# Reading an Interface on Ribosomal Protein uL23

On one helix of this target, just after a glutamate and an isoleucine, sits a phenylalanine that a binder can cover: a greasy, aromatic patch on a surface otherwise rich in charge. The target is uL23, a protein of the large ribosomal subunit, here from Spirochaetia. The binder is a minibinder of 90 residues. Structures and outcomes alike come from computation, not from the bench, and any of them could be mistaken.

Target sequence: MDYNDVIIRPVLSEKSTELSESAKYVFRVSLKANKHMIKKAVKEIFNVTAERVNVLIVRGKQKRVRHQYGITPAWKKAIVTLKEGEKIDLFENQ

Starting binder sequence: SEEEEFDAAERVVAKIFRRALRDGFRFVLFYVKQLIAQARRSPAFLRFLKSERFERLAEELRRKDPELYRRFMRVFRRKLRELEEELAAQ

Structure prediction before any mutation:
Amino acid sequence: MDYNDVIIRPVLSEKSTELSESAKYVFRVSLKANKHMIKKAVKEIFNVTAERVNVLIVRGKQKRVRHQYGITPAWKKAIVTLKEGEKIDLFENQ
Amino acid sequence: SEEEEFDAAERVVAKIFRRALRDGFRFVLFYVKQLIAQARRSPAFLRFLKSERFERLAEELRRKDPELYRRFMRVFRRKLRELEEELAAQ
Repeated sequence: MDYNDVIIRPVLSEKSTELSESAKYVFRVSLKANKHMIKKAVKEIFNVTAERVNVLIVRGKQKRVRHQYGITPAWKKAIVTLKEGEKIDLFENQ
Repeated sequence: SEEEEFDAAERVVAKIFRRALRDGFRFVLFYVKQLIAQARRSPAFLRFLKSERFERLAEELRRKDPELYRRFMRVFRRKLRELEEELAAQ
């Protein structure tokens, strides 16, 4: 699995922004990704060392679109804790 | 061969551009970092990013979303320059 396919994209939220102040970064990752693959992908993509990776499955949510209900697909969340002194810049920098 | 390396690089860049189009300007830095990381690991990929084939892919991005293109390429050119300075210092 290509490293660019392990980490799908950052998770954007007020909570994820607050976590980045403590060297913790939240990503949506492949459902097939494990902690080892995520640590390696973080090293290869961002050139930083993950001290810890926590993964969990986020269940789909019921969503109403027009007059129908559906359940959004489940996805895997990874919370990556970096070694002290390391940072990842994830969002647009002008 | 270089042709095979460029074919592979083209597929990677095309995939990243499609994702950037899907996700919008807020994720431009993330996708640029993916390109730069690949170029850091692969001299052939770095050569591709400077090639006419890359320019043609970038033109397709411009046709589809000119504002995203301008933001993406501004960040990309700066980060590529920084990478090349980093490599030259080694």

The phenylalanine is the target's F46. Beside it run I8, R9 and P10 on a strand, and around them lie acidic residues: D2 and D5 near the start of the chain, E44 on the helix, D89 and E92 in a loop near the end. In the starting model, the binder's F30, on its second helix, covers F46 and the strand from I7 to P10. The binder's K15 and R19 pair with the target's D5, and its R41 pairs with E44. Each variant below changes the best design so far, which we call the parent. Before reading on from a heading, try to guess the result.

## F30->Y, Q34->D, R78->K

This variant ranks far worse in silico, so the parent stays. In the parent, F30 covers I7, I8, R9, P10 and F46, while Q34, one turn along the same helix, rests against the target's N4. R78, on the last helix, has no lasting contact. The model finds no reliable placement for the variant, so there are no new contacts to explain the drop, and three swaps share the blame.

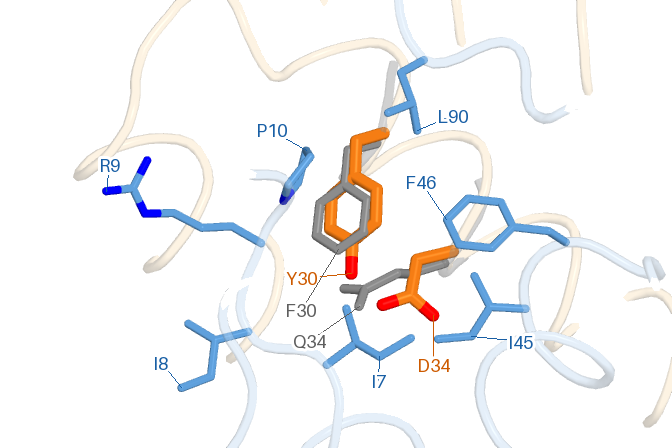
Close-up of F30->Y and Q34->D, with old side chains gray, new ones orange and target residues blue, among them R9, P10 and F46. These views use one predicted model apiece and draw its polar contacts as dashes; some don't hold up in repeat predictions, and the text doesn't count them.

## F25->Y, F30->H

The pair ranks worse, and the parent is kept. F25, in the loop before the second helix, touches nothing lasting on the target before or after. H30 hydrogen-bonds to the backbone of I8 and still meets R9 and P10, but contact with I7 and F46 is gone. Histidine is smaller and more polar than phenylalanine, which probably suits this greasy patch less well, though F25->Y may also contribute.

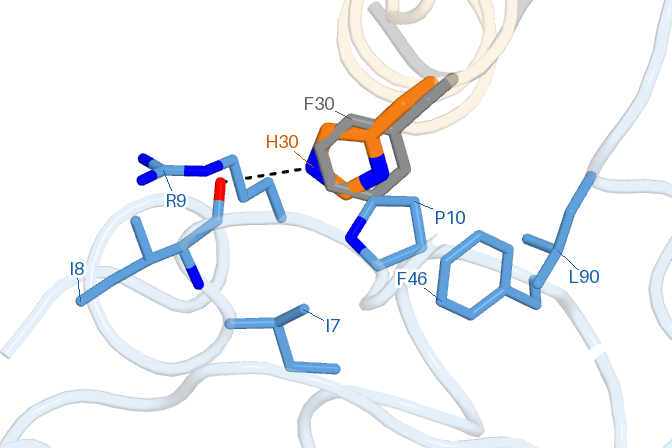
Close-up of F30->H beside the target's I8, R9, P10 and F46.

## Q34->R

Alone this time, a swap at position 34 underperforms the parent in silico, and it is not carried forward. R34 does make hydrogen bonds, to the backbone of N4 and I7, and the binder's Q38 gains one to N4. Yet R19 loses both its hydrogen bond to the N4 backbone and its salt bridge with D5. A likely reason is that the larger, charged arginine disturbs its neighbors' contacts, costing more than it adds.

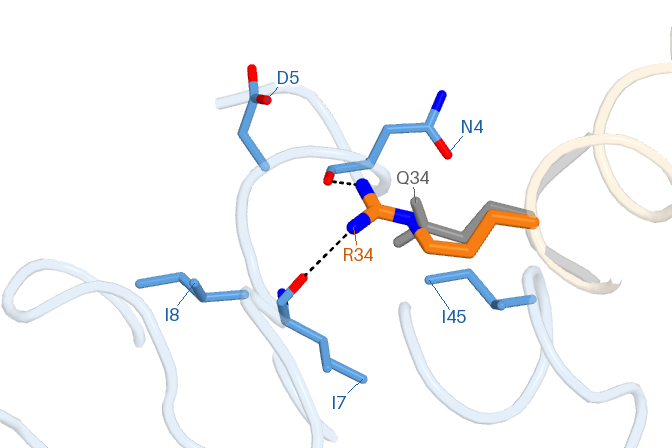
Close-up of Q34->R near the target's N4, D5 and I7.

## R26->M

Here the ranking hardly moves, and the parent stays. R26 sits in the loop before the second helix and lies against the target's L12. M26 does the same. Methionine is nonpolar, so it can plausibly replace the greasy part of that contact while giving up arginine's charge.

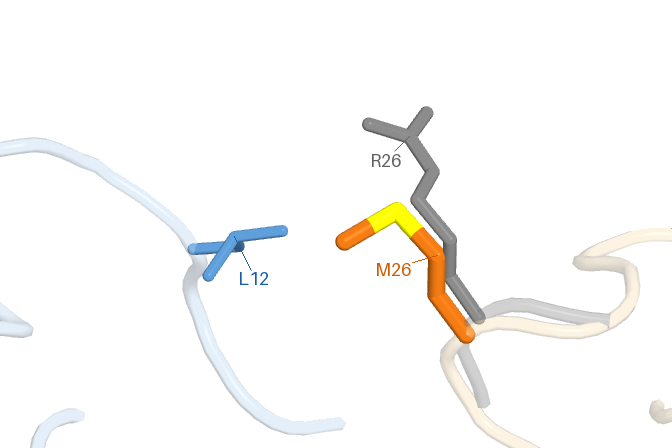
Close-up of R26->M against the target's L12.

## R71->H

On the last helix, this swap leaves the ranking about level, and the parent is retained. R71 only grazes E92 and Q94, and H71 only grazes E92. Elsewhere, Q38 gains a hydrogen bond to N4 and L29 loses F91. With so light a contact to begin with, a small effect is unsurprising.

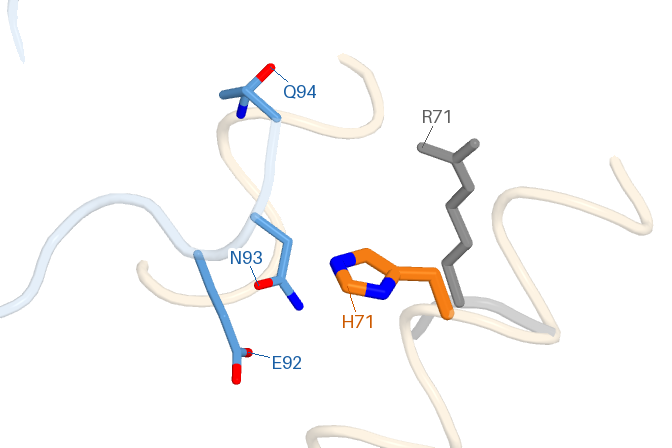
Close-up of R71->H near the target's E92, N93 and Q94.

## F30->L

As a single swap, F30->L ranks far worse, and the parent stays. Phenylalanine's contacts with I7 through P10 and with F46 have no counterpart to compare, because the model again fails to place the variant reliably. Leucine is greasy too, but smaller and not aromatic, so the likely inference is that grease alone is not enough here.

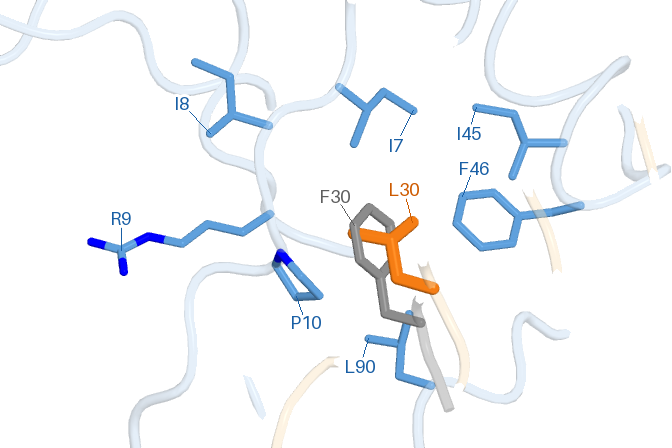
Close-up of F30->L among the target's I8, R9, P10 and F46.

## R78->K

This one ranks about the same as the parent, which remains in place. Neither side chain holds a lasting contact with the target, and both are positively charged, so little should change. It also suggests that this swap is not the main problem in the earlier triple variant.

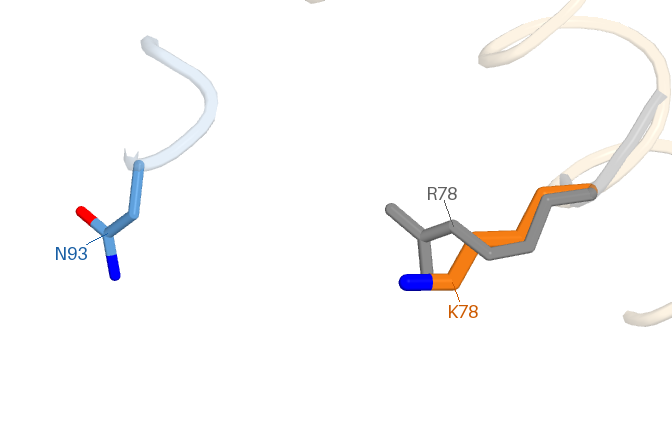
Close-up of R78->K near the target's N93.

## L29->A, L87->E

Together these swaps leave the ranking about level, and the parent stays. L29, at the start of the second helix, touches D89, L90 and F91. A29 touches F91 and E92 instead. L87, near the end of the binder, has no lasting contact in either form. Alanine is much smaller than leucine, so this edge of the site may tolerate some lost bulk, though the two swaps are not separated.

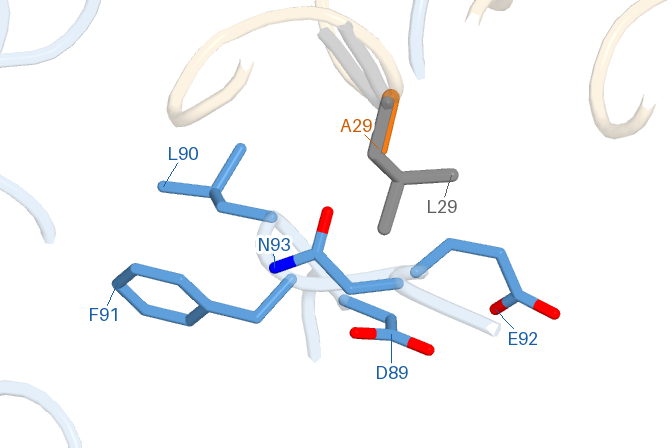
Close-up of L29->A beside the target's D89, L90, F91 and E92.

## R26->I

Back in the loop, isoleucine performs about as well as arginine in silico, and the parent is unchanged. I26 keeps the contact with L12 and adds F91. As with methionine, a nonpolar side chain probably serves next to leucine, but the extra contact brings no visible gain.

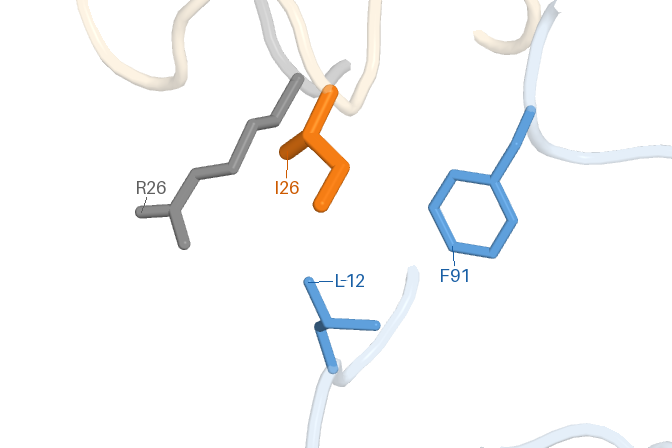
Close-up of R26->I beside the target's L12 and F91.

## F27->Y, R71->K

This pair outperforms the parent in silico and becomes the new parent. In the loop, F27 touches P10, L12 and F91; Y27 keeps P10 and L12 and exchanges F91 for R9. K71 now rests against E92, where opposite charges should help. R26 also gains a hydrogen bond to the backbone of L12. The swaps come together, so neither can claim the improvement.

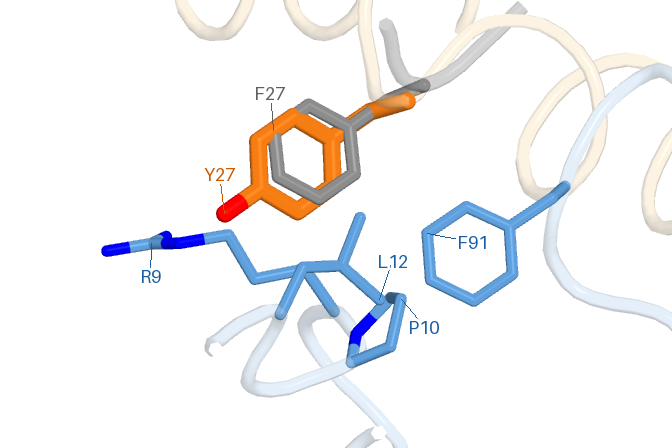
Close-up of F27->Y near the target's R9, P10, L12 and F91.

## A20->L, R41->E, L61->E

The triple ranks worse, and the parent holds. A20, on the first helix, and L61, on the fourth, lack lasting target contacts before and after. R41, on the second helix, gives up its salt bridge with E44; E41 touches Y3 but sits near E44 with the same negative charge. That repulsion is a plausible cost. K33 gains a hydrogen bond to the D89 backbone, while R74 loses its salt bridge with E92.

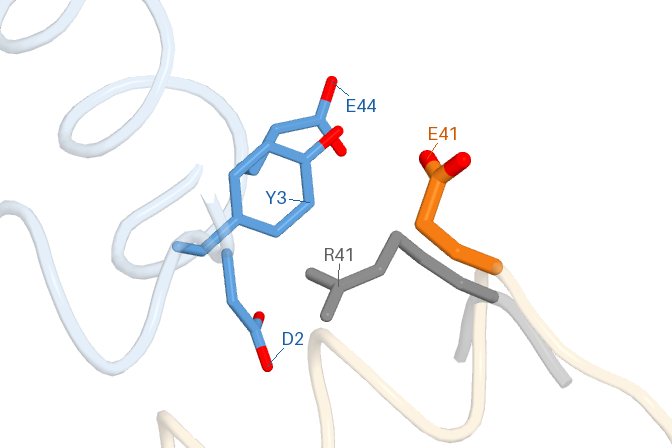
Close-up of R41->E near the target's D2, Y3 and E44.

## R41->E

On its own, the charge reversal still ranks worse than the parent, which stays. The salt bridge with E44 is replaced by two negative charges side by side, which likely accounts for part of the drop. On the last helix, K71 and R74 also lose their contacts with E92. So this swap alone is enough to hurt the parent.

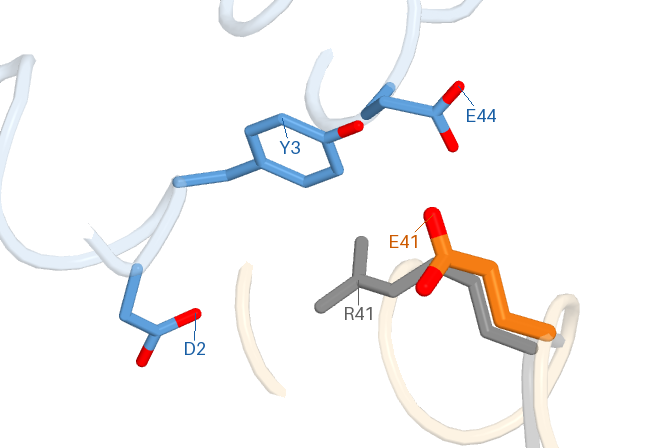
Close-up of R41->E by the target's D2, Y3 and E44.

## F25->M, Q38->K, R41->E

Now the same reversal arrives with two companions, and the variant ranks better, becoming the new parent. Q38, one turn before position 41, only brushes D2 and N4; K38 forms a salt bridge with D2 and lies against Y3. E41 hydrogen-bonds to Y3, though it remains close to E44. M25, like F25, has no lasting contact. A lysine near D2 is favorable by charge, and may help offset the cost seen with R41->E alone, but F25->M is not ruled out as a contributor.

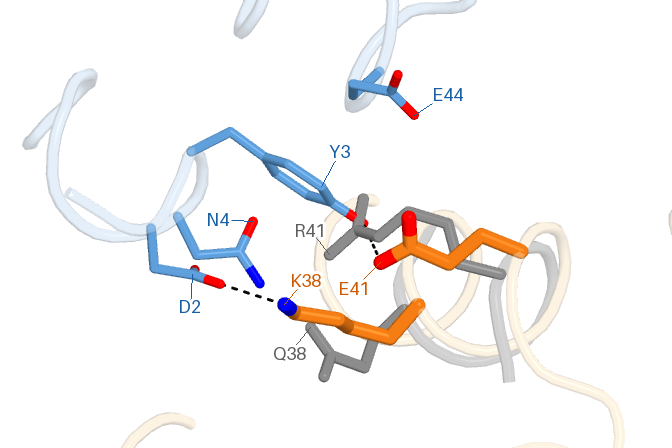
Close-up of R41->E and Q38->K near the target's D2, Y3, N4 and E44.

## I16->M, R22->N, L29->I

This variant ranks far worse, and the parent stays. On the first helix, I16 loses a faint contact with N4, and R22 loses its place near the like-charged R9. I29 still meets L90 and F91, trading D89 for E92. K38 also loses Y3. These modest changes do not explain so large a drop, and the swaps cannot be told apart.

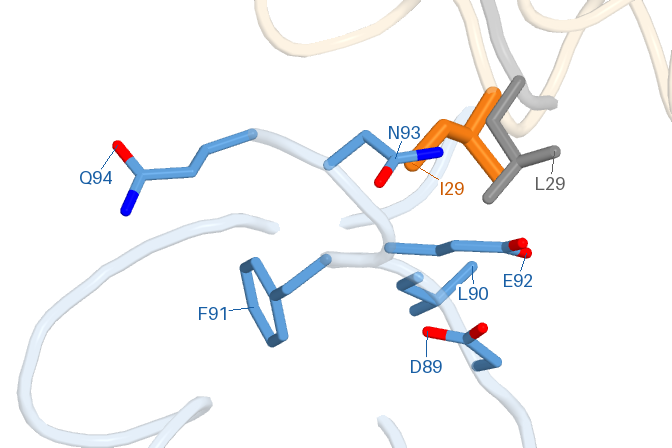
Close-up of L29->I near the target's D89, L90, F91 and E92.

## E41->L

Removing the charge at 41 ranks far worse, and the parent is kept. E41 holds a hydrogen bond to Y3; L41 touches only E44. Q34 loses its hydrogen bond to the N4 backbone, and A37 and K38 both lose Y3. Leucine's side chain cannot hydrogen-bond, which probably matters more than relief from the nearby negative charge.

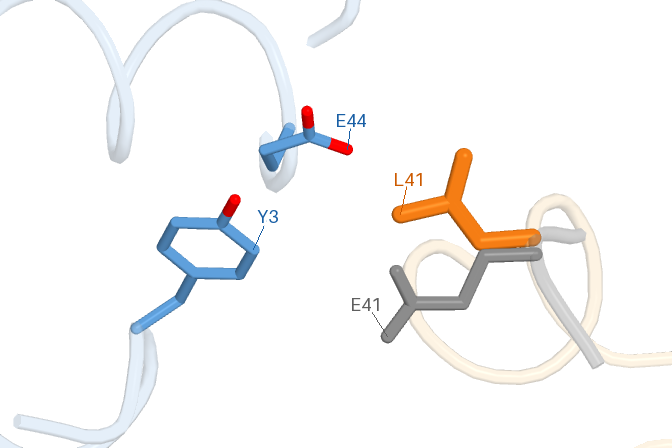
Close-up of E41->L with the target's Y3 and E44.

## V12->E

A single swap on the first helix ranks better and gives the new parent. V12 has no lasting contact, whereas E12 hydrogen-bonds to N4, despite lying near the like-charged D2. R74 regains its salt bridge with E92. The likely gain is polarity: glutamate can hydrogen-bond to asparagine, and valine's side chain cannot.

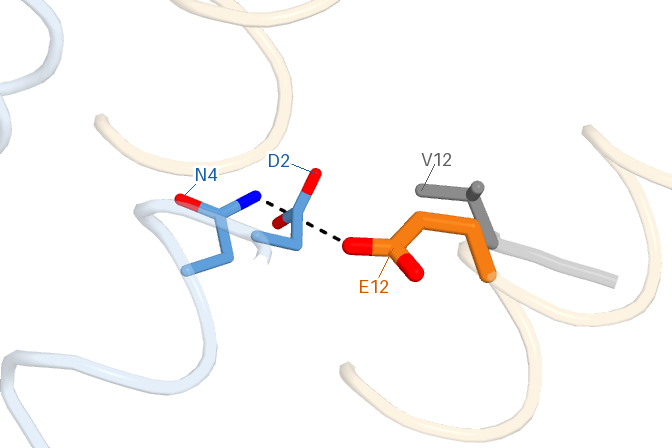
Close-up of V12->E near the target's D2 and N4.

## R26->L, K33->W

The pair ranks far worse, so the parent stays. L26 keeps L12 but loses the hydrogen bond to its backbone. W33, on the second helix, keeps F46, adds I45 and hydrogen-bonds to the D89 backbone. Meanwhile E12, K15 and R19 lose polar contacts with N4 and D5. Tryptophan's bulk may shift the binder, but the two swaps are not separated.

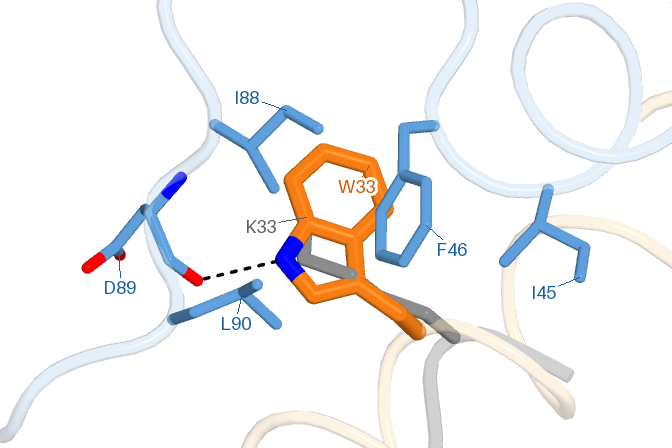
Close-up of K33->W near the target's I45, F46 and D89.

## Q34->F

Phenylalanine at 34 ranks far worse, and the parent is kept. Q34 hydrogen-bonds to N4 through its backbone and to the N4 backbone through its side chain. F34 merely rests against N4 and I45, while E12, K15 and R19 again lose polar contacts with N4 and D5. A large, nonpolar side chain probably suits this polar corner poorly.

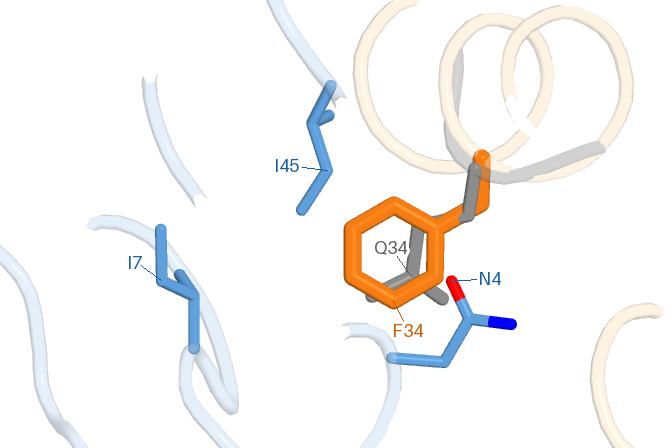
Close-up of Q34->F by the target's N4, I7 and I45.

## The design that stands

The best design overall is the parent set by V12->E. It carries V12->E, F25->M, F27->Y, Q38->K, R41->E and R71->K, and it ranks far better than the starting binder in silico.

Final binder sequence: SEEEEFDAAEREVAKIFRRALRDGMRYVLFYVKQLIAKARESPAFLRFLKSERFERLAEELRRKDPELYRKFMRVFRRKLRELEEELAAQ

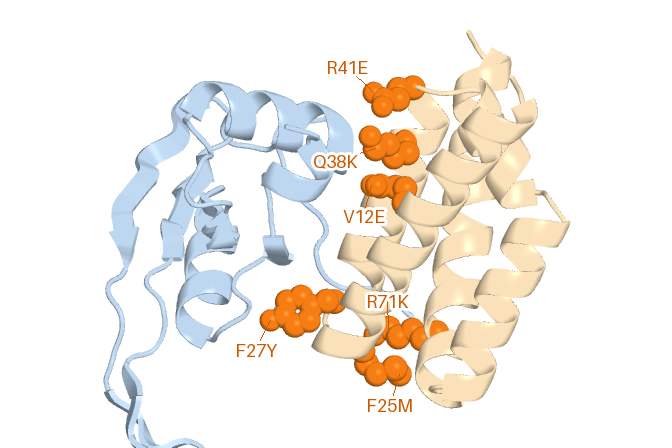
The whole final complex, target pale blue and binder pale orange, with side chains that differ from the start shown as orange spheres.

## What this target wants from a binder

The predictions favor a large aromatic at position 30 to cover F46 and the strand from I8 to P10. Leucine alone fares far worse there; tyrosine and histidine also fare poorly, though only in company with other swaps.

Around N4, they favor modest, polar side chains. Glutamine at 34 beats arginine and phenylalanine in single swaps, and glutamate at 12 beats valine. K15 and R19 bring positive charge to D5; they are never swapped, but their contacts fade in several weaker variants.

Near Y3 and D2, position 41 depends on its surroundings. Glutamate hurts alone, yet works alongside K38 and M25, and leucine then fares far worse. Lysine at 38 suits D2 by charge, though its own share is not isolated.

At the edges, the advice is softer. Tyrosine at 27 and lysine at 71 improve the ranking as a pair. R26 accepts methionine or isoleucine in the starting design, so its exact identity seems less critical there. Positive charge at 71, 74 and 78 faces E92 in the final model, but swaps at 71 and 78 tested in the starting design change little.

What to avoid, then, is shrinking the aromatic at 30, placing bulk at 34, or losing hydrogen bonds around N4 and Y3 for the sake of more greasy contact. A new contact is not a gain if its neighbors let go.